# Swapping side chains on a minibinder for a bacterial HMA domain

The target, a bacterial HMA domain-containing protein: MEKITVKIEGMMCGMCEAHINDVIRRIYPKAKKLVVSRKRNEAAFVSDEPVDEETLRKSIAETGYTFVSYASEPYEKKGLFG

The starting design, a 73-residue minibinder: LMFIVRLAEDGDFDEAIQRLLTAVEDAAEMMPHNPNVREAERLDDRALAKLEEDDDRAIRRLVRRIVRLLMNA

This is the structural model for those sequences.
């Protein structure tokens, strides 16, 4: 699994966060723990599938918000099993 | 705000946390010095951590606590 973090500027309200959340969910419907926060200027999620930075950049740019950077790192689950 | 608690109770944790963070951020913009809102902002980082840990009970507890803080602000 990988944790994907995208830095995004220009999100001025809660509707912006919902919009970016929907965009990412449409591209990666199996994305886990997807959270978009304007306070943190970021969208973050966990993916079992490879994530394509260019696809995210293009889709976010279509929303009118500014794509600043992309990071991917290994994700290690620490929680208790169900 | 109670719809957020319902989302968490139904197990829709990703959506519950997204809606919760947006609500905390909206409240912080409107009432930046409210002590309940400041506490909610501190706890939302913890709620994100529990989501990443898949700690379902902690998520539900934190969602309820944060919603209560916002409702009393």
């Amino acid at each position: 699994m990988e944790k994907i973090t995208v830095k995004i500027e220009g999100m001025m309200c809660g509707m912006c966060e919902a919009h970016i959340n929907d965009v990412i969910r449409r591209i990666y419907p199996k994305a886990k723990k997807l959270v978009v926060s304007r306070k943190r200027n970021e969208a973050a999620f966990v993916s079992d599938e490879p994530v394509d930075e260019e696809t995210l950049r293009k889709s976010i740019a279509e929303t009118g918000y500014t794509f600043v950077s992309y990071a991917s790192e290994p994700y290690e689950k620490k929680g208790l099993f169900g | 705000l109670m719809f957020i608690v319902r989302l968490a109770e139904d197990g829709d944790f990703d959506e519950a946390i997204q809606r919760l963070l947006t609500a905390v951020e909206d409240a912080a913009e409107m009432m930046p010095h409210n002590p309940n809102v400041r506490e909610a902002e501190r706890l939302d980082d913890r709620a994100l951590a529990k989501l990443e840990e898949d700690d379902d009970r902690a998520i539900r507890r934190l969602v309820r606590r944060i919603v209560r803080l916002l409702m009393n602000a």

The site runs from Lys32 to Arg40 on the target, a stretch of strand and loop rich in positive charge, and takes in a helix bearing Gly14, Glu17 and Asn21. The binder meets it mainly with its second and third helices. Every structure and binding verdict here comes from computation, not experiment.

## Round 1: Gln18Lys

The binder's Gln18, on helix 2, hydrogen-bonds to the target's Asn21 and Val36 backbone and rests against Val36. Does Gln18Lys reduce binding?

Yes, the predicted drop is large, and no reliable bound structure emerges. Glutamine's amide both donates and accepts hydrogen bonds, while lysine only donates and brings a charge, which may suit this spot poorly. The starting sequence remains the working design.

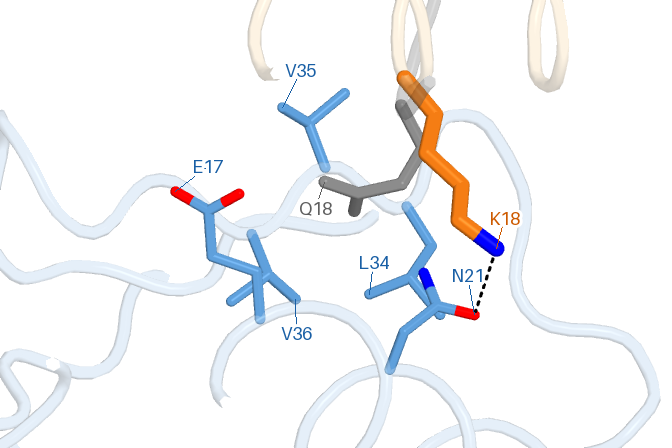
Gln18Lys beside the target's Asn21 and Val36, with the old side chain gray, the new one orange and target residues blue. Each close-up shows one of several predicted models, with close polar atoms joined by dashes; the description keeps to bonds found in a majority of the models.

## Round 2: Ala28Gly + Leu51Trp

On the binder, Ala28 in helix 2 has no stable contact. Leu51 in helix 3 lies against the target's Lys33 and hydrogen-bonds to it through the backbone. What would you anticipate from Ala28Gly + Leu51Trp?

A predicted improvement. Gly28 stays out of contact, while Trp51 keeps the Lys33 interactions and reaches the target's Val35. The binder's Gln18 and Leu21 settle against the target's Val35 and Ser37, though binder Leu48 leaves Val35 and binder Asp44 and Glu52 lose salt bridges. The broad ring plausibly covers the strand better, but neither swap is tested alone. Both join the working design.

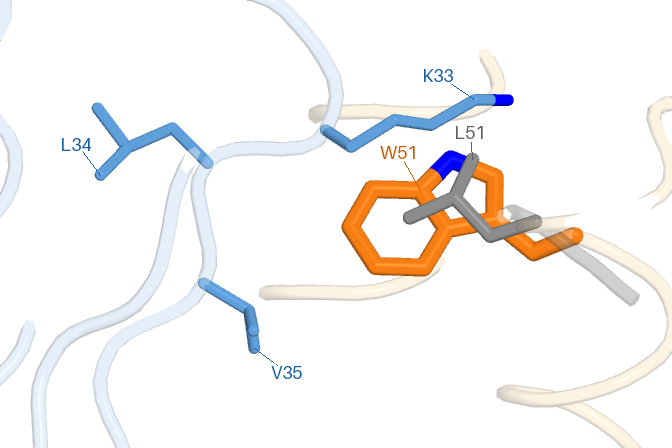
Leu51Trp with the target's Lys33, Leu34 and Val35.

## Round 3: Gln18Tyr

The binder's Gln18 now touches the target's Val35 as well as Val36 and Asn21. How does Gln18Tyr stack up against the working design?

Far behind in predicted binding, with no dependable placement on the target. A rigid ring is probably too bulky to stand in for the amide. Gln18 stays.

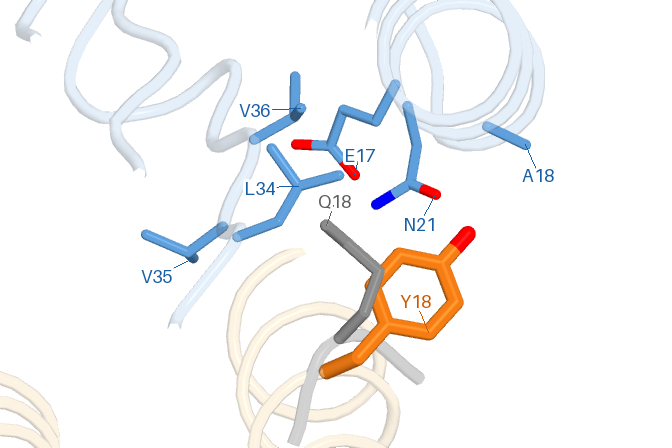
Gln18Tyr near the target's Asn21, Val35 and Val36.

## Round 4: Gln18Arg + Glu53Tyr

The binder's Gln18 bridges the target's helix and strand, while Glu53, on helix 3, only grazes the target's Lys78. Does Gln18Arg + Glu53Tyr compromise binding?

Yes, severely, the prediction says. Arg18 merely brushes the target's Asn21 and Leu34. Tyr53 lies against the target's Lys77 and Lys78, and binder Asp44 and Glu52 form salt bridges again, but binder Leu21 leaves the target's Ser37. Losing the glutamine's hydrogen bonds is the likeliest cause. Neither swap is kept.

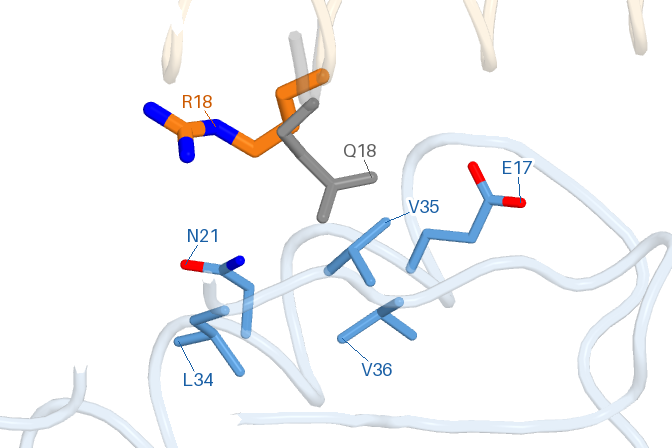
Gln18Arg with the target's Asn21, Leu34 and Val36.

## Round 5: Gln18Met + Trp51Thr

The binder's Gln18 and Trp51 both touch the target's Val35, alongside their hydrogen bonds to the target. Does Gln18Met + Trp51Thr reduce binding?

Yes, it is predicted to fall sharply, and the complex cannot be modelled with confidence. Methionine lacks the amide and threonine offers much less surface than tryptophan, so either could be responsible. Both are dropped.

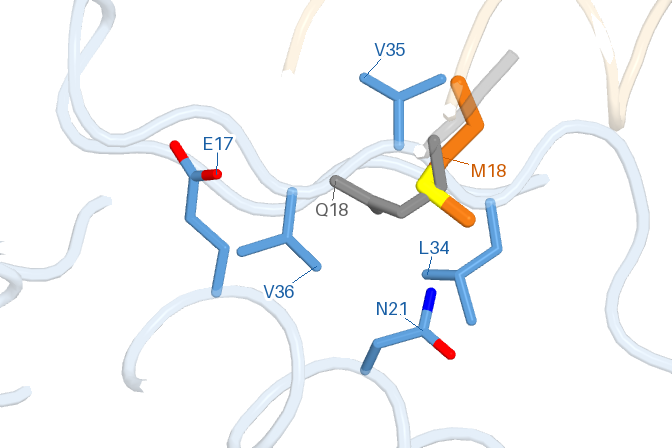
Gln18Met beside the target's Asn21, Val35 and Val36.

## Round 6: Arg46Glu

The binder's Arg46, on helix 3, has no lasting partner on the target. What would you expect from Arg46Glu?

Better predicted binding. Glu46 finds no partner either, so contacts don't explain the gain. A more negative binder may suit this positive site at long range. The working design takes Glu46.

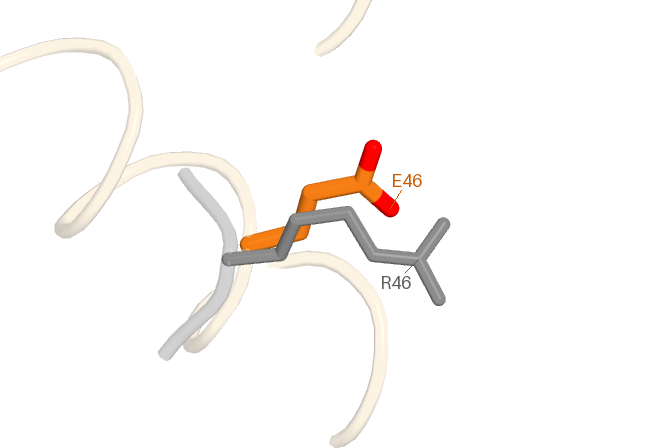
Arg46Glu, with no target residue close enough to draw.

## Round 7: Glu29Arg

The binder's Glu29, on helix 2, forms a salt bridge with the target's Arg38. Where does Glu29Arg stand against the working design?

Far behind it in the prediction. Arg29 puts positive charge next to that arginine. The binder's Glu25 also loses its bonds to the target's Ser37 and Arg38, although binder Thr22 gains a backbone hydrogen bond with Arg38. Trading attraction for repulsion probably unsettles the whole patch. Glu29 remains.

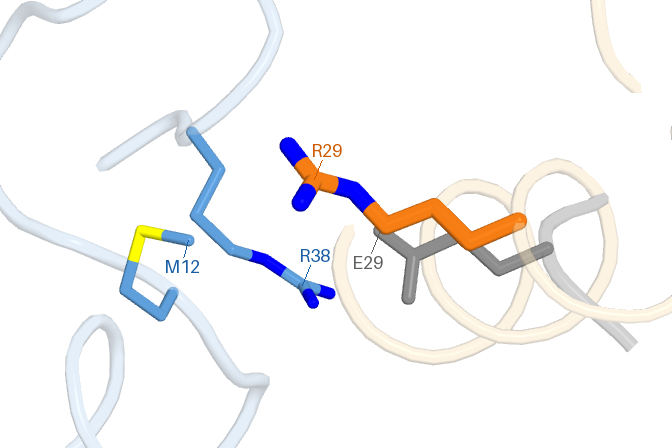
Glu29Arg with the target's Met12 and Arg38.

## Round 8: Asp14Asn + Thr22Leu + Glu52Trp

On helix 2, the binder's Asp14 hydrogen-bonds to the target's Lys33 backbone, and Thr22 touches the target's Gly14 and bonds to its Glu17. On helix 3, Glu52 skims the target's Lys3, Lys33 and Tyr75. Is binding compromised by Asp14Asn + Thr22Leu + Glu52Trp?

No, predicted binding is about level. Asn14 bonds to the target's Leu34 backbone, Leu22 leans on its Glu17, and Trp52 spreads across its Lys3, Lys33, Val35, Ala44 and Phe45. Among other shifts, binder Glu25 gains hydrogen bonds to the target's backbone, while binder Gln18 loses the target's Asn21 and Val35. Gains and losses may cancel. The working design is unchanged.

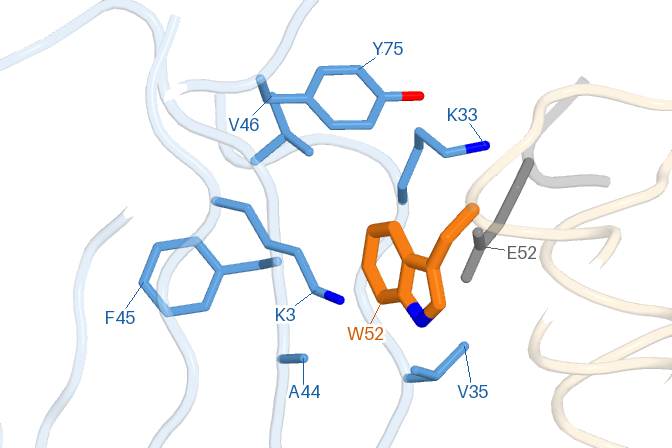
Glu52Trp among the target's Lys3, Lys33, Val35, Ala44 and Phe45.

## Round 9: Glu29Trp

The binder's Glu29 pairs with the target's Arg38, and aromatic rings can also interact with arginine. Does Glu29Trp reduce binding?

Yes, by a wide predicted margin. Trp29 hardly reaches Arg38, and binder Glu25 no longer rests against it. The salt bridge seems to go unreplaced, and the swap is discarded.

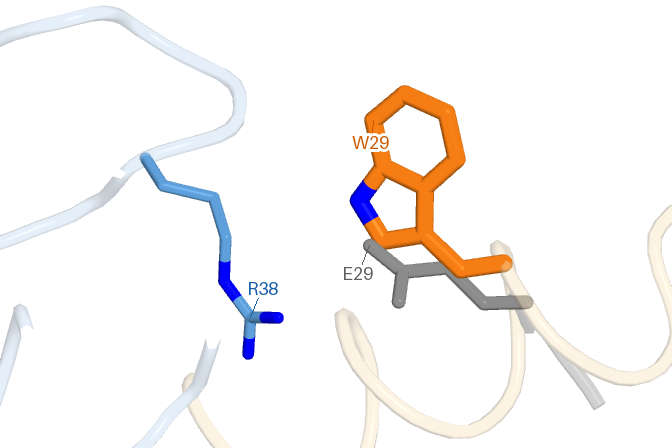
Glu29Trp next to the target's Arg38.

## Round 10: Leu1Met + Arg38Gln + Asp45Glu

The binder's Leu1, at the chain's start, and its own Arg38, on helix 3, make no regular contact. Its Asp45 has a salt bridge with the target's Arg40. What would you anticipate from Leu1Met + Arg38Gln + Asp45Glu?

A gain in predicted binding. None of the new residues holds a steady contact, even Glu45, so the interface offers no clear explanation. Shedding a positive charge might help, but no swap can be singled out. All three carry forward.

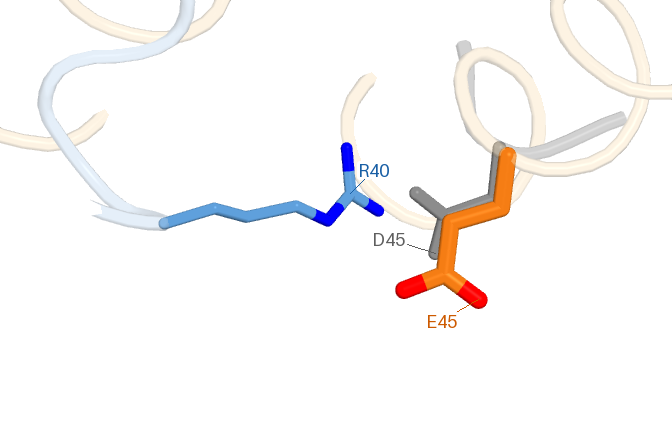
Asp45Glu near the target's Arg40.

## Round 11: Asp14Glu + Glu45Trp

The binder's Asp14 bonds to the target's Lys33 backbone, while Glu45 has no settled partner. How does Asp14Glu + Glu45Trp compare with the working design?

It is predicted to trail badly. Yet Glu14 keeps the hydrogen bond, touches the target's Lys32 and Lys33 and forms a salt bridge with its Arg25, while Trp45 lies on its Arg40. These added contacts don't account for the decline, though removing an acid near Arg40 may contribute. Neither swap is adopted.

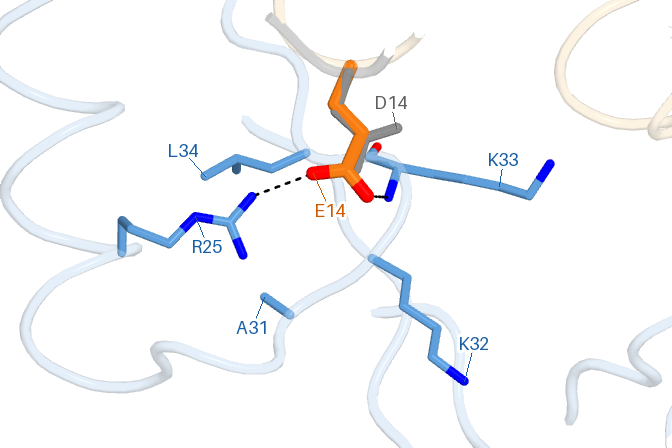
Asp14Glu with the target's Arg25, Lys32 and Lys33.

## Round 12: Thr22Arg + Gly28Ala

The binder's Thr22 sits against the target's Gly14 and bonds to its Glu17, while Gly28 makes no steady contact. Does Thr22Arg + Gly28Ala compromise binding?

Yes, modelled binding is much weaker. Arg22 still touches Gly14 but makes no bond to Glu17, despite their opposite charges. Ala28 stays out of contact, and binder Gln18 stops packing against the target's Val35 and Val36. The long arginine may disturb the fit, though the alanine could share the blame. Both are set aside.

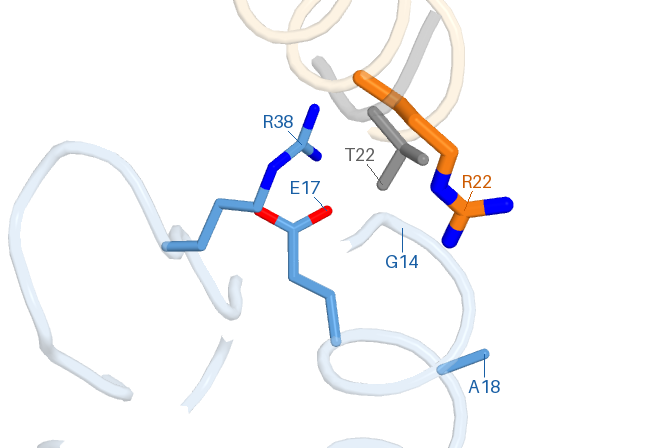
Thr22Arg beside the target's Gly14, Glu17 and Arg38.

## Round 13: Gln18Tyr + Thr22Asn + Glu25Arg

Along helix 2, the binder's Gln18 holds the target's Asn21 and Val36, and Thr22 its Glu17. Binder Glu25 bonds to the target's Ser37 and Arg38 and touches Lys39, but sits near the like-charged Glu17. Does Gln18Tyr + Thr22Asn + Glu25Arg reduce binding?

Yes, the predicted loss is steep, and no trustworthy complex results. Gln18Tyr did the same alone, so we learn little about its companions. None is kept.

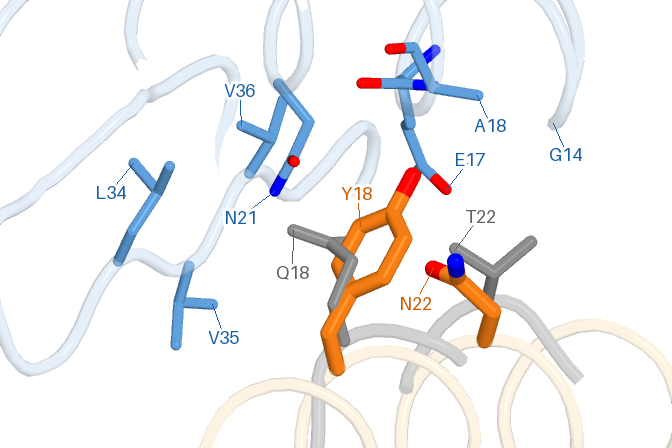
Gln18Tyr + Thr22Asn near the target's Gly14, Glu17, Asn21 and Val36.

## Round 14: Asp44Asn

The binder's Asp44, on helix 3, began with a salt bridge to the target's Arg40 but now has no stable contact. What outcome would you expect from Asp44Asn?

An improvement in predicted binding. Asn44 has no stable contact either, leaving the cause unclear. Since this swap removes an acid, more negative charge is evidently not always favored. Asn44 enters the working design.

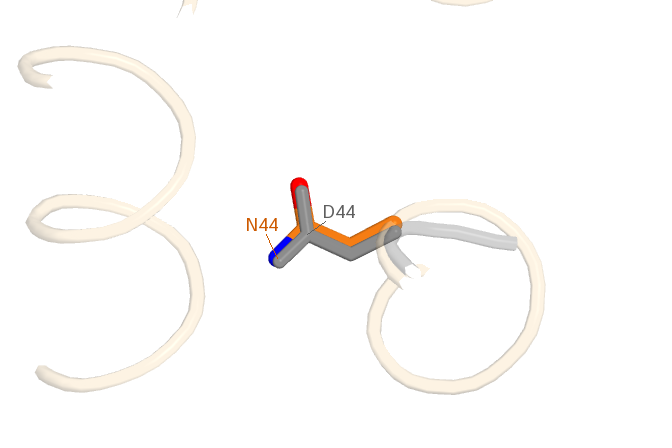
Asp44Asn, with no target residue near enough to show.

## Round 15: Gln18Asn

The binder's Gln18 still bonds to the target's Asn21 and Val36 backbone and packs against Val35 and Val36. How does Gln18Asn, the same amide on a shorter arm, stack up?

Far behind, according to the prediction. Asn18 keeps those hydrogen bonds and adds one to the target's Leu34 backbone, but loses the packing against Val36. Binder Asp14 also lets go of the target's Lys33 backbone. Reach apparently matters along with chemistry, so Gln18 stays.

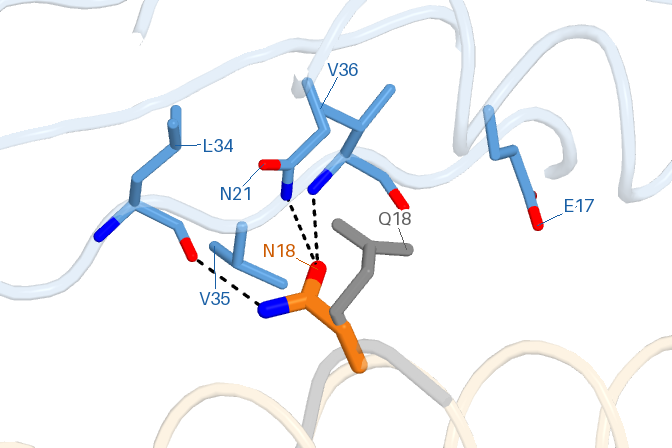
Gln18Asn with the target's Asn21, Leu34, Val35 and Val36.

## Round 16: Glu29Tyr

The binder's Glu29 still has its salt bridge to the target's Arg38. Does Glu29Tyr compromise binding?

Yes, predicted binding declines, though less steeply than with arginine or tryptophan. Tyr29 lies against Arg38, and binder Asp54 gains packing against the target's Lys77. The ring probably makes up only part of the lost charge pairing. Glu29 is retained.

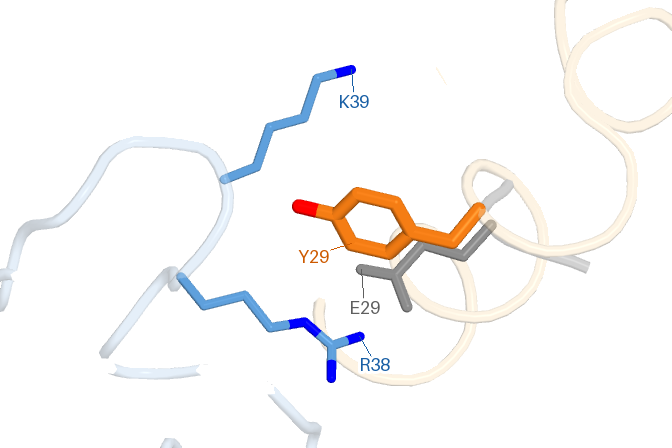
Glu29Tyr beside the target's Arg38 and Lys39.

## What this target wants

The best design overall comes from round 14 and carries Leu1Met + Ala28Gly + Arg38Gln + Asp44Asn + Asp45Glu + Arg46Glu + Leu51Trp. Its modelled interface is confident, and its predicted binding is far better than at the start.

Its sequence: MMFIVRLAEDGDFDEAIQRLLTAVEDAGEMMPHNPNVQEAERLNEEALAKWEEDDDRAIRRLVRRIVRLLMNA

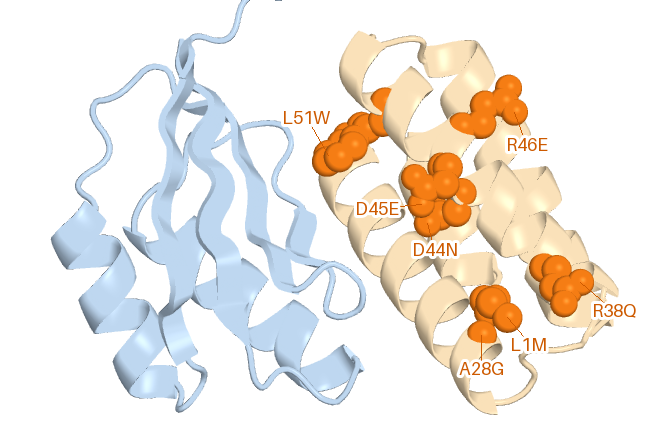
The final complex, with the target pale blue, the binder pale orange and the side chains that differ from the start as orange spheres.

The predictions favor glutamine at binder position 18, with the length and amide to link the target's Asn21 and Val36. They favor an acid at binder position 29, joining Glu25 and Asp26 around the target's Arg38. Binder Asp14, Leu21 and Thr22 complete that face, though none is tested alone.

On helix 3, the favored design lays a large aromatic, Trp51, over the target's Lys33, Leu34 and Val35. In the final model, binder Glu45 pairs with the target's Arg40, and Asp54, in the loop beyond, with its Lys33 and Lys77. Glutamate at binder position 46 and asparagine at 44 are favored despite having no steady contact.

The predictions argue against replacing the binder's Gln18, even with asparagine, and against positive or aromatic side chains at position 29. They also warn against judging a swap by its added contacts alone, since these can accompany unchanged or much weaker computed binding.